# Reading a nanobody interface on a phage head-tail connector protein

The starting design is a 122-residue nanobody modelled against a phage gp6-like head-tail connector protein from Bacillota, and it uses framework as well as CDR loops to meet a largely helical surface.

Target: MLTIEEVKQYLHLDSDAEDDYLRILILLAGEMCENYTRLAMPDELPESYKQAMLVCIGYFFEQRDGTKNGVPSIFYTLLRPYRKAAF

Starting nanobody: EVQLQASGGGLVQAGGSLRLSCAASGSNFVVTSMAWYRQSPGKERELVAKSHGATITYADSVKGRFTISNDAAKNTVDLQMNSLKPEDTAVYYCNAVVVLLGTPPLSTADVWGQGTQVTVSS

Predicted starting complex, target first:
Amino acid sequence: MLTIEEVKQYLHLDSDAEDDYLRILILLAGEMCENYTRLAMPDELPESYKQAMLVCIGYFFEQRDGTKNGVPSIFYTLLRPYRKAAF
Amino acid sequence: EVQLQASGGGLVQAGGSLRLSCAASGSNFVVTSMAWYRQSPGKERELVAKSHGATITYADSVKGRFTISNDAAKNTVDLQMNSLKPEDTAVYYCNAVVVLLGTPPLSTADVWGQGTQVTVSS
């Protein structure tokens, strides 16, 4: 499970002011991962999966200022090993 | 603004197959689910298939014949329709639920495509 403390360390945040927003972003990142992999999120996250979630959350966090286009492509690269094929 | 473009409809004989495709485009959005609905003349729009995370839902009338597949990297959803019946004749609409980025708080929206005609002749 990705913790809010891990997210705050990644984003270099020192306070609890954004905690509610970050919890929403963690949930949204989880949905993005499940949509891409087509599988439920594992209970114990591999480190590469965790990094994909962090990249995604960083993108959402910056997008509240409207400055970036699209989730960084590294998100997909990190998750590809966990993806179920679709036909 | 987010737009959905559907394609792949047409005329086919009963027992045949068609594949519908739908793509979401725009800026500052994330797709959380994609679905296909259909509407026959004189009837209400009904869910055909939905993809949301790891969960896939089908209407009972299409189970075993239709397959939904998403490609989240491309923001696309396809509907493979096999063993088509005249009763499947309808306008098919793709739908996406999206989270709009750019200004907090995050907001959600339902987005709909224009619809594509599928006609199954006997």
């Amino acid at each position: 499970m990705l913790t809010i403390e891990e997210v705050k360390q990644y984003l270099h945040l020192d306070s609890d002011a954004e905690d509610d927003y970050l919890r929403i972003l963690i949930l949204l990142a989880g949905e993005m991962c499940e949509n891409y992999t087509r599988l439920a999120m594992p209970d114990e996250l591999p480190e590469s999966y965790k990094q994909a979630m962090l990249v995604c959350i960083g993108y959402f966090f910056e997008q509240r200022d409207g400055t970036k286009n699209g989730v960084p492509s590294i998100f997909y690269t990190l998750l590809r090993p966990y993806r179920k094929a679709a036909f | 603004e987010v737009q959905l473009q559907a394609s792949g409809g047409g005329l086919v004989q009963a027992g045949g197959s068609l594949r519908l495709s739908c793509a979401a485009s725009g800026s500052n959005f994330v797709v959380t689910s994609m679905a296909w609905y259909r509407q026959s003349p004189g009837k209400e729009r009904e869910l055909v298939a939905k993809s949301h995370g790891a969960t896939i839902t089908y209407a009972d009338s299409v189970k075993g014949r239709f397959t939904i597949s998403n490609d989240a990297a491309k923001n696309t959803v396809d509907l493979q329709m096999n063993s088509l019946k005249p009763e499947d004749t309808a306008v098919y609409y793709c739908n996406a639920v999206v989270v709009l980025l750019g200004t907090p708080p995050l907001s959600t929206a339902d987005v709909w495509g224009q619809g594509t005609q599928v006609t199954v002749s006997s």

Numbering is sequential along each chain, not an antibody scheme. All structures and outcomes here are computed, and none comes from an experiment.

CDR1 and CDR2 sit against the target helix carrying E31, M32 and N35. Framework residues 69 to 73 meet target Y36, R38, Y76, R83 and F87, while CDR3 lies across target Y21, L28, Y59, F60 and R64. Each step mutates the running best and is compared with it.

## The CDR loops along the target's helices

Step 1 combines G53→L + V99→P + G102→F + T103→Y. In CDR2, G53 makes a backbone hydrogen bond to target N35. In CDR3, V99 rests on target L28, while G102 and T103 graze the region around target Q63 and R64. The set is strongly disfavored by the calculation, and no reliable pose emerges. Added bulk or a proline-constrained backbone could be responsible, but no single mutation can be blamed.

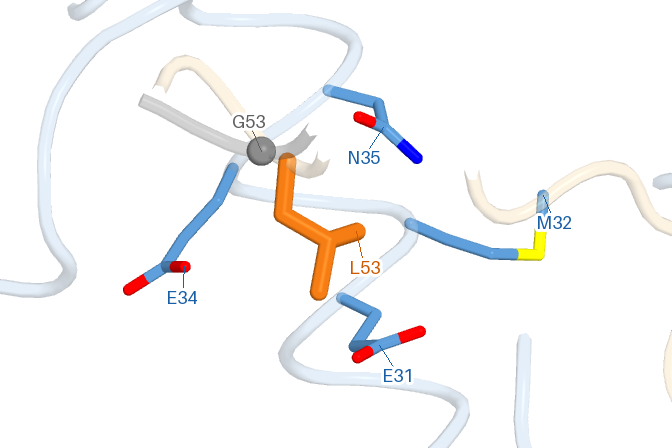
G53→L laid onto the earlier pose near target E31, M32, E34 and N35, with the old side chain gray, the new one orange and the target blue. Here and below, any dashes link polar atoms that lie close in one sampled model; the discussion ignores those that don't recur across predictions.

Step 2 is T103→G, removing a side chain that only brushes target Q63 and R64. Predicted binding is essentially unchanged, so the start remains the running best. The glycine makes a glancing contact with target Y21, and the threonine apparently contributes little.

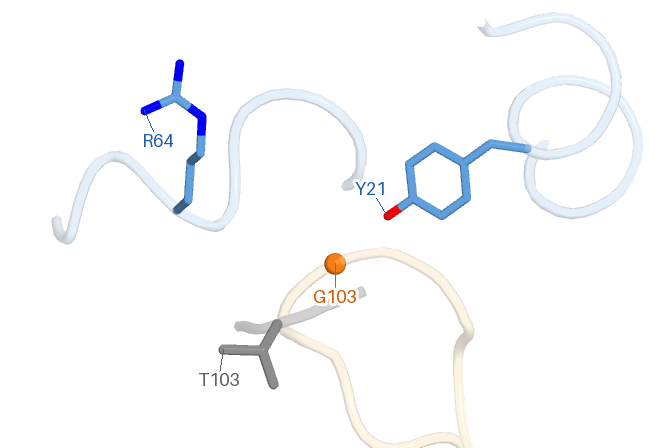
T103→G with target Y21 and R64.

Step 3 tries G53→N alone, at the glycine whose backbone bonds to target N35. This is predicted to diminish binding sharply, and the model again finds no dependable pose. A side chain may not fit so close to the helix, or the loop may need backbone angles that glycine adopts most easily.

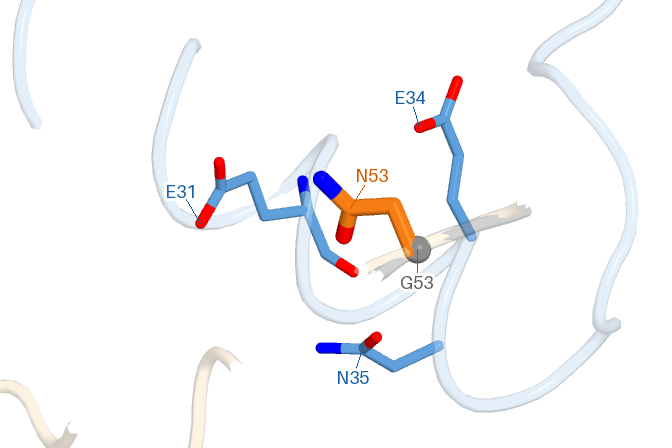
G53→N laid onto the earlier pose, beside target E31, E34 and N35.

Step 4, V30→Y, changes a CDR1 valine nestled against target M32 and F60. The calculation disfavors it. Tyrosine touches the same two residues, but the binder's L101 loses target Y59, so the larger ring may disturb neighboring packing.

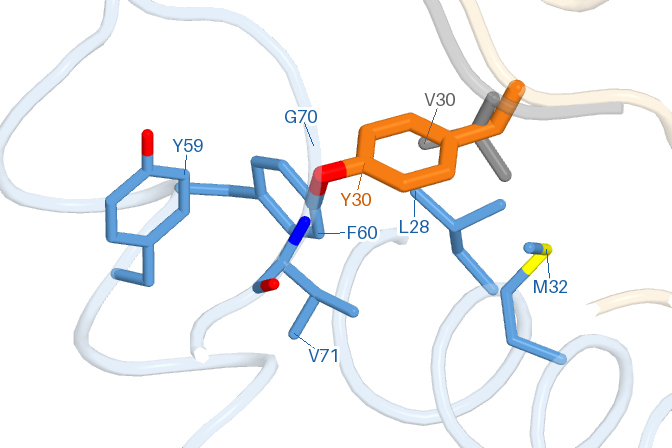
V30→Y among target L28, M32, Y59, F60, G70 and V71.

Step 5 is T103→S, again at the threonine skimming target Q63 and R64. The calculation is indifferent, and the threonine stays. Serine forms a backbone-to-backbone hydrogen bond with target R64, which may be worth little in an exposed spot where water competes.

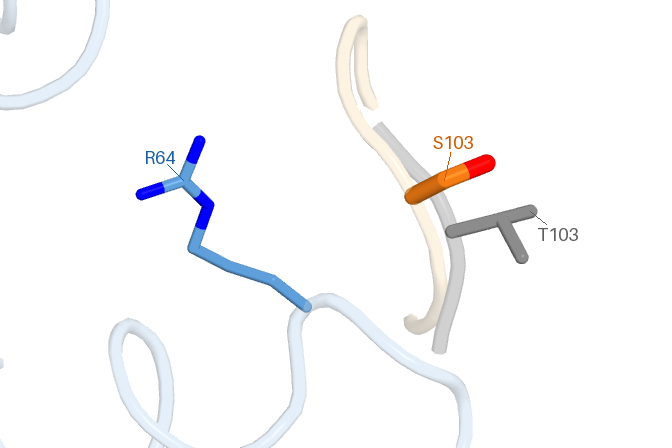
T103→S beside target R64.

## CDR1 and CDR2 around target E31 and N35

Step 6, A54→P, replaces a CDR2 alanine lying on target L39 and A40. Predicted binding holds about level, and the mutation is not kept. Proline retains both contacts and adds target E34. Elsewhere, the binder's N28 engages target G66 while its L101 loses target Y59. A compact ring seems to fit, without net benefit.

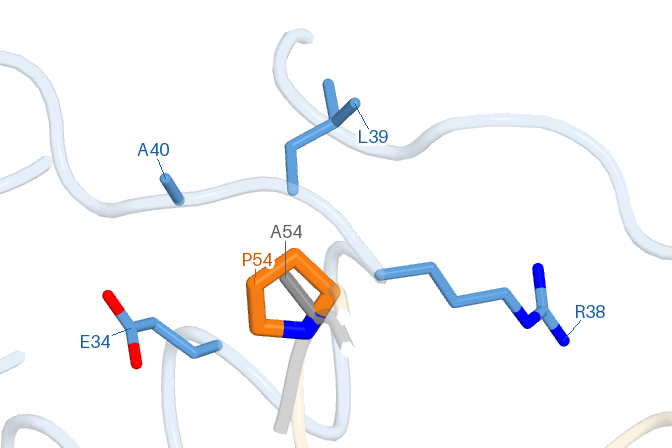
A54→P with target E34, R38, L39 and A40.

Step 7 makes H52→K in CDR2, where the histidine hydrogen-bonds to target E31. It is favored by the calculation and becomes the running best. The contacts do not explain why: lysine only grazes target N35, and the binder's S69 loses its bond to the backbone of target F87. A positive charge near target E31 may help, though no salt bridge appears in this model.

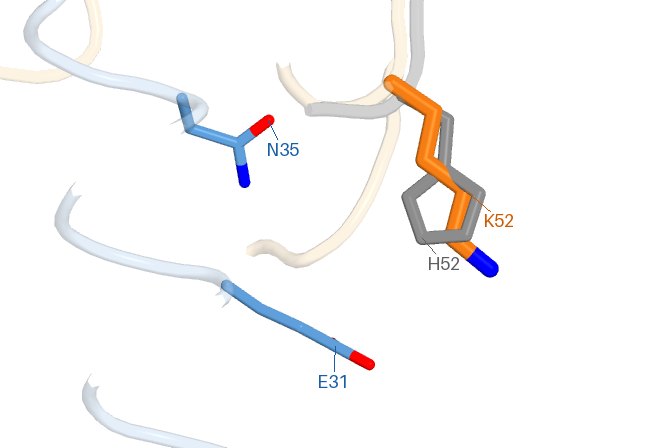
H52→K near target E31 and N35.

Step 8 pairs S27→W + T32→S in CDR1. S27 has no consistent target contact, and T32 bonds through its backbone to target N35. Together they are predicted to boost binding, and both are carried forward. W27 lies against target N69, while S32 keeps the backbone bond and adds a hydrogen bond to target E31. The binder's K52 now forms a salt bridge with that glutamate, and its S69 regains target F87. The new aromatic contact, the richer polar network or both could account for the gain.

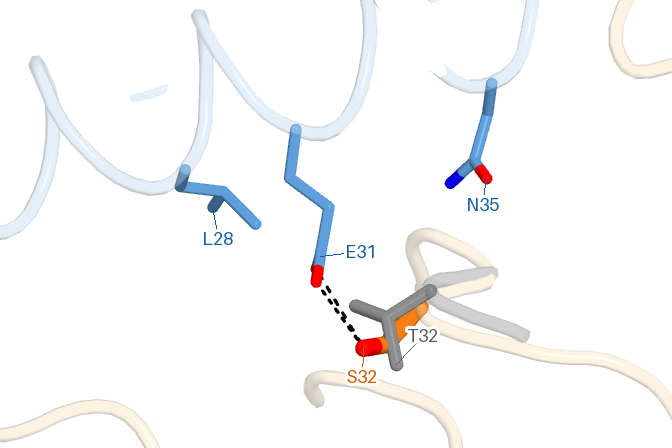
T32→S with target L28, E31 and N35.

Step 9 tests A54→M at the alanine resting on target L39 and A40. The predicted result is much weaker binding. Methionine touches the same pair and the binder's V30 picks up target L28, but the bond from binder S69 to target F87 disappears. Since proline is tolerated here, a long side chain may be what unsettles the fit.

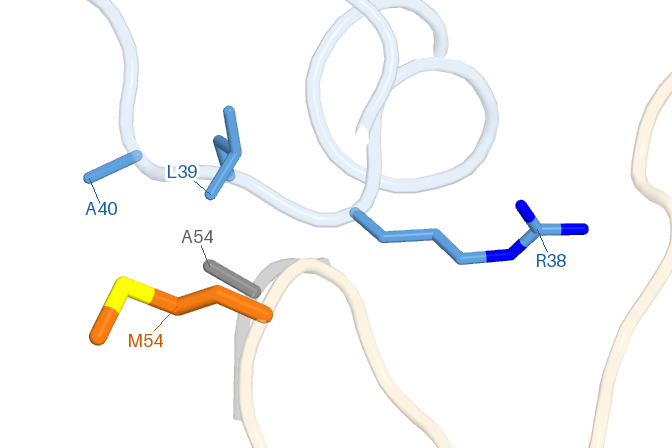
A54→M with target R38, L39 and A40.

## CDR3 position 104 and the CDR2 turn

Step 10 is P104→R, at a CDR3 proline that in the running best sits on target Y21. The calculation favors it, making it the new running best. Arginine keeps that contact, forms a salt bridge with target E18, and both packs against target F61 and hydrogen-bonds to its backbone. It probably suits the site because its long stem can lie along aromatic rings while its charged tip reaches the acid.

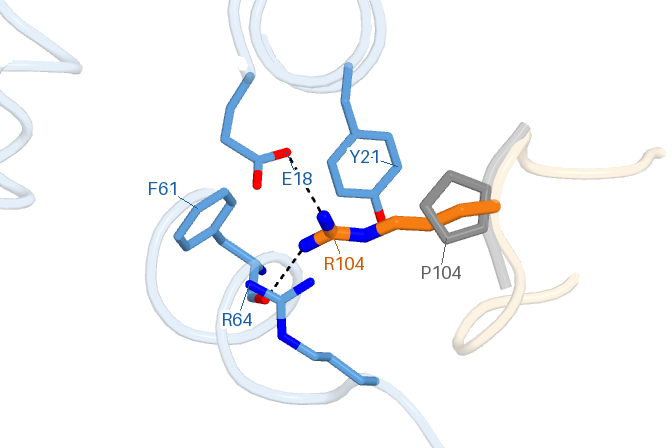
P104→R with target E18, Y21, F61 and R64.

Step 11 puts G53→H at the glycine bonded to target N35. This is heavily disfavored by the calculation. Histidine keeps the backbone bond, presses against target E31 and E34, and hydrogen-bonds to E31. However, the binder's S32 and K52 both lose that glutamate, so the new side chain seems to intrude on existing interactions.

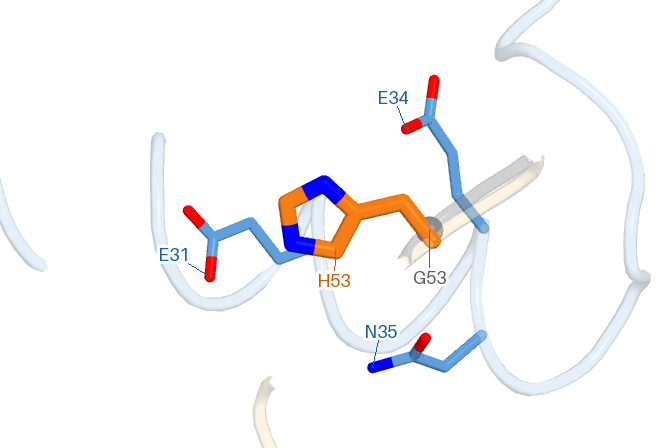
G53→H against target E31, E34 and N35.

Step 12, R104→T, replaces the arginine that engages target E18, Y21 and F61. It is predicted to diminish binding. Threonine merely brushes target R64, and likely lacks both the reach and the charge to do the same job.

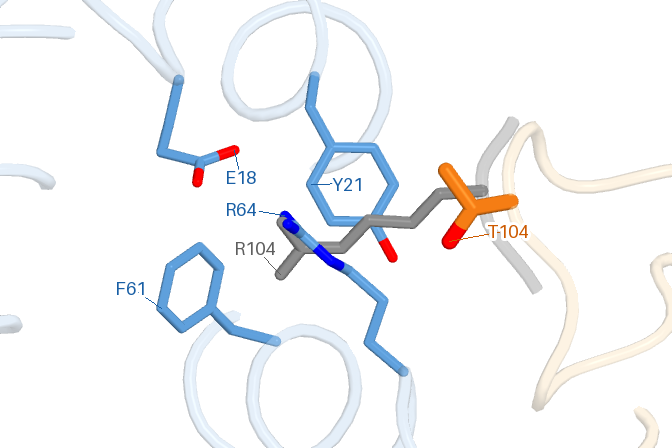
R104→T with target E18, Y21, F61 and R64.

Step 13 combines G53→A + R104→G, changing the glycine at target N35 and the arginine spanning target E18, Y21 and F61. Predicted binding falls steeply. A53 keeps the backbone bond and touches target E34, while G104 only skims target R64. The binder's L101 and G102 gain contacts with target Q63, evidently without compensating. Losing the arginine is a plausible cause, but the alanine's share cannot be separated.

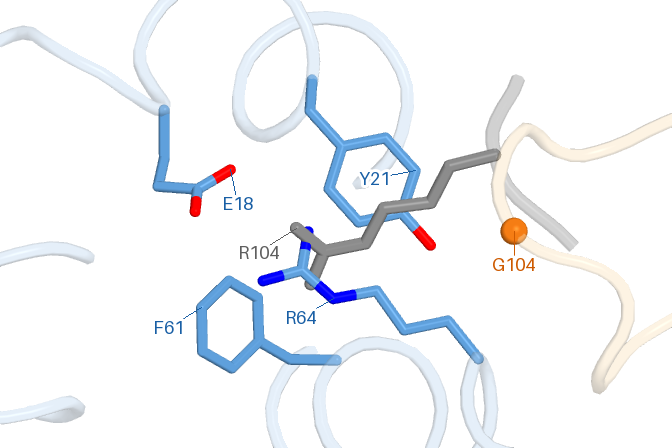
R104→G with target E18, Y21, F61 and R64.

Step 14 tries R104→F, an aromatic ring in place of the arginine paired with target E18 and lying on Y21 and F61. The calculation strongly disfavors it. Phenylalanine settles on target D20 and I24 instead, and the binder also loses the links from K52 to target E31 and from S69 to target F87. Bulk alone apparently cannot replace arginine's charge and hydrogen bonding.

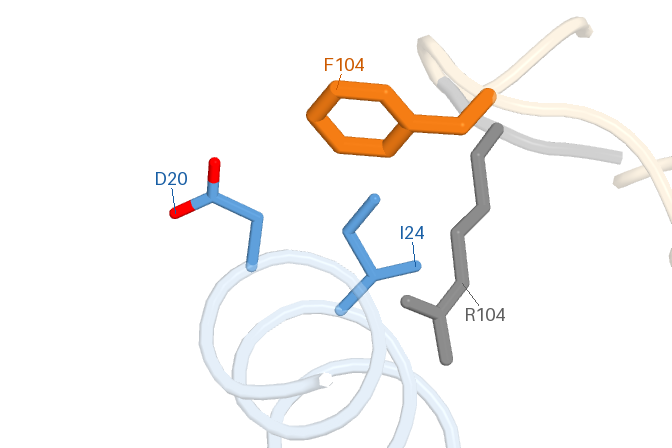
R104→F near target D20 and I24, with the old binder laid onto the new pose.

## The hydrophobic patch and the target loop at N69

Step 15 brings N28→G + T103→G + L106→F + T108→R. In CDR1, N28 lightly touches target G66, K68 and G70. In CDR3, T103 now grazes target Y21, L106 packs against it, and T108 has no stable contact. The combination is predicted to boost binding and becomes the running best.

The backbones of binder G28 and F29 now hydrogen-bond to target N69, F29 also bonds to target G70, and binder L101 reaches target K68. F106 covers target L28 and F60, while G103 still just grazes target Y21. R108 forms a salt bridge with target E31 as K52 loses its own, and R104 gives up its bond to the backbone of target F61. Closer loop pairing, better hydrophobic burial and the new charge could each contribute. Only T103→G has been tried alone, and it was neutral in the starting design.

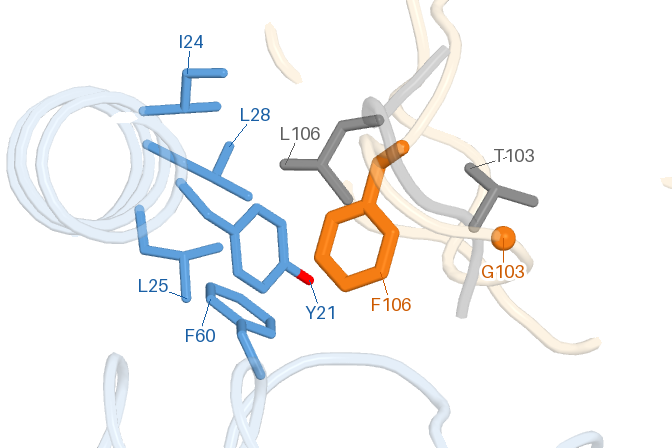
L106→F and T103→G with target Y21, I24, L25, L28 and F60.

Step 16 is P105→N + F106→Y. P105 has slight contact with target Y21 and I24, and F106 rests on target L28 and F60. The pair is disfavored by the calculation. N105 makes no lasting contact, while Y106 hydrogen-bonds to target Y21 and packs against I24, L25 and L28, leaving F60. The binder's V30 trades target G70 for L28, and its F29 loses both bonds to the target loop. The hydroxyl may redirect the ring, or removing proline may loosen CDR3.

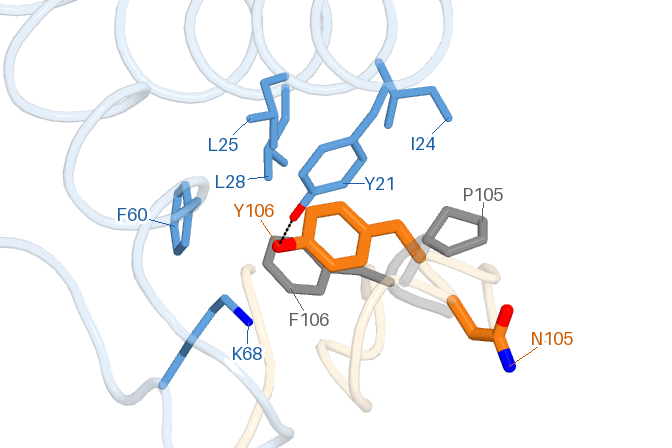
F106→Y and P105→N with target Y21, I24, L25, L28, F60 and K68.

## The whole interface

The overall best is the step 15 design, carrying S27→W + N28→G + T32→S + H52→K + T103→G + P104→R + L106→F + T108→R. It has a confidently modelled interface and is predicted to bind far better than the start.

Final nanobody: EVQLQASGGGLVQAGGSLRLSCAASGWGFVVSSMAWYRQSPGKERELVAKSKGATITYADSVKGRFTISNDAAKNTVDLQMNSLKPEDTAVYYCNAVVVLLGGRPFSRADVWGQGTQVTVSS

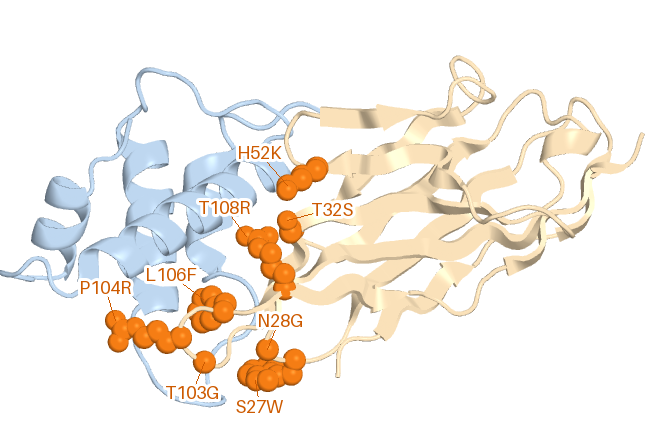
The final complex, with the target pale blue, the binder pale orange and side chains that differ from the start as orange spheres.

The predictions favor a binder that sits close around target N35, hydrogen-bonding through the backbone at positions 31, 32 and 53, with glycine at 53 and a compact residue at 54. Framework N70, D71, A72 and A73 hold target N35, Y36, R38, Y76 and R83 in both the starting and final models, although no step tests them.

The target's acids appear to want positive or hydrogen-bonding partners. Arginine at binder position 104, paired with target E18, has the clearest support. Lysine is favored over histidine at 52, and S32 and R108 serve target E31 in the final model. Binder V30, V99, L101 and F106 cover the hydrophobic patch of target L28, M32 and F60, while W27, G28 and F29 meet the target loop at N69. Of these, the new residues at 27, 28, 32, 106 and 108 are supported only in combination, and position 103 tolerates threonine, serine or glycine.

The predictions argue against adding a side chain at binder position 53, methionine at 54, tyrosine at 30, uncharged replacements for R104, and P105→N together with F106→Y.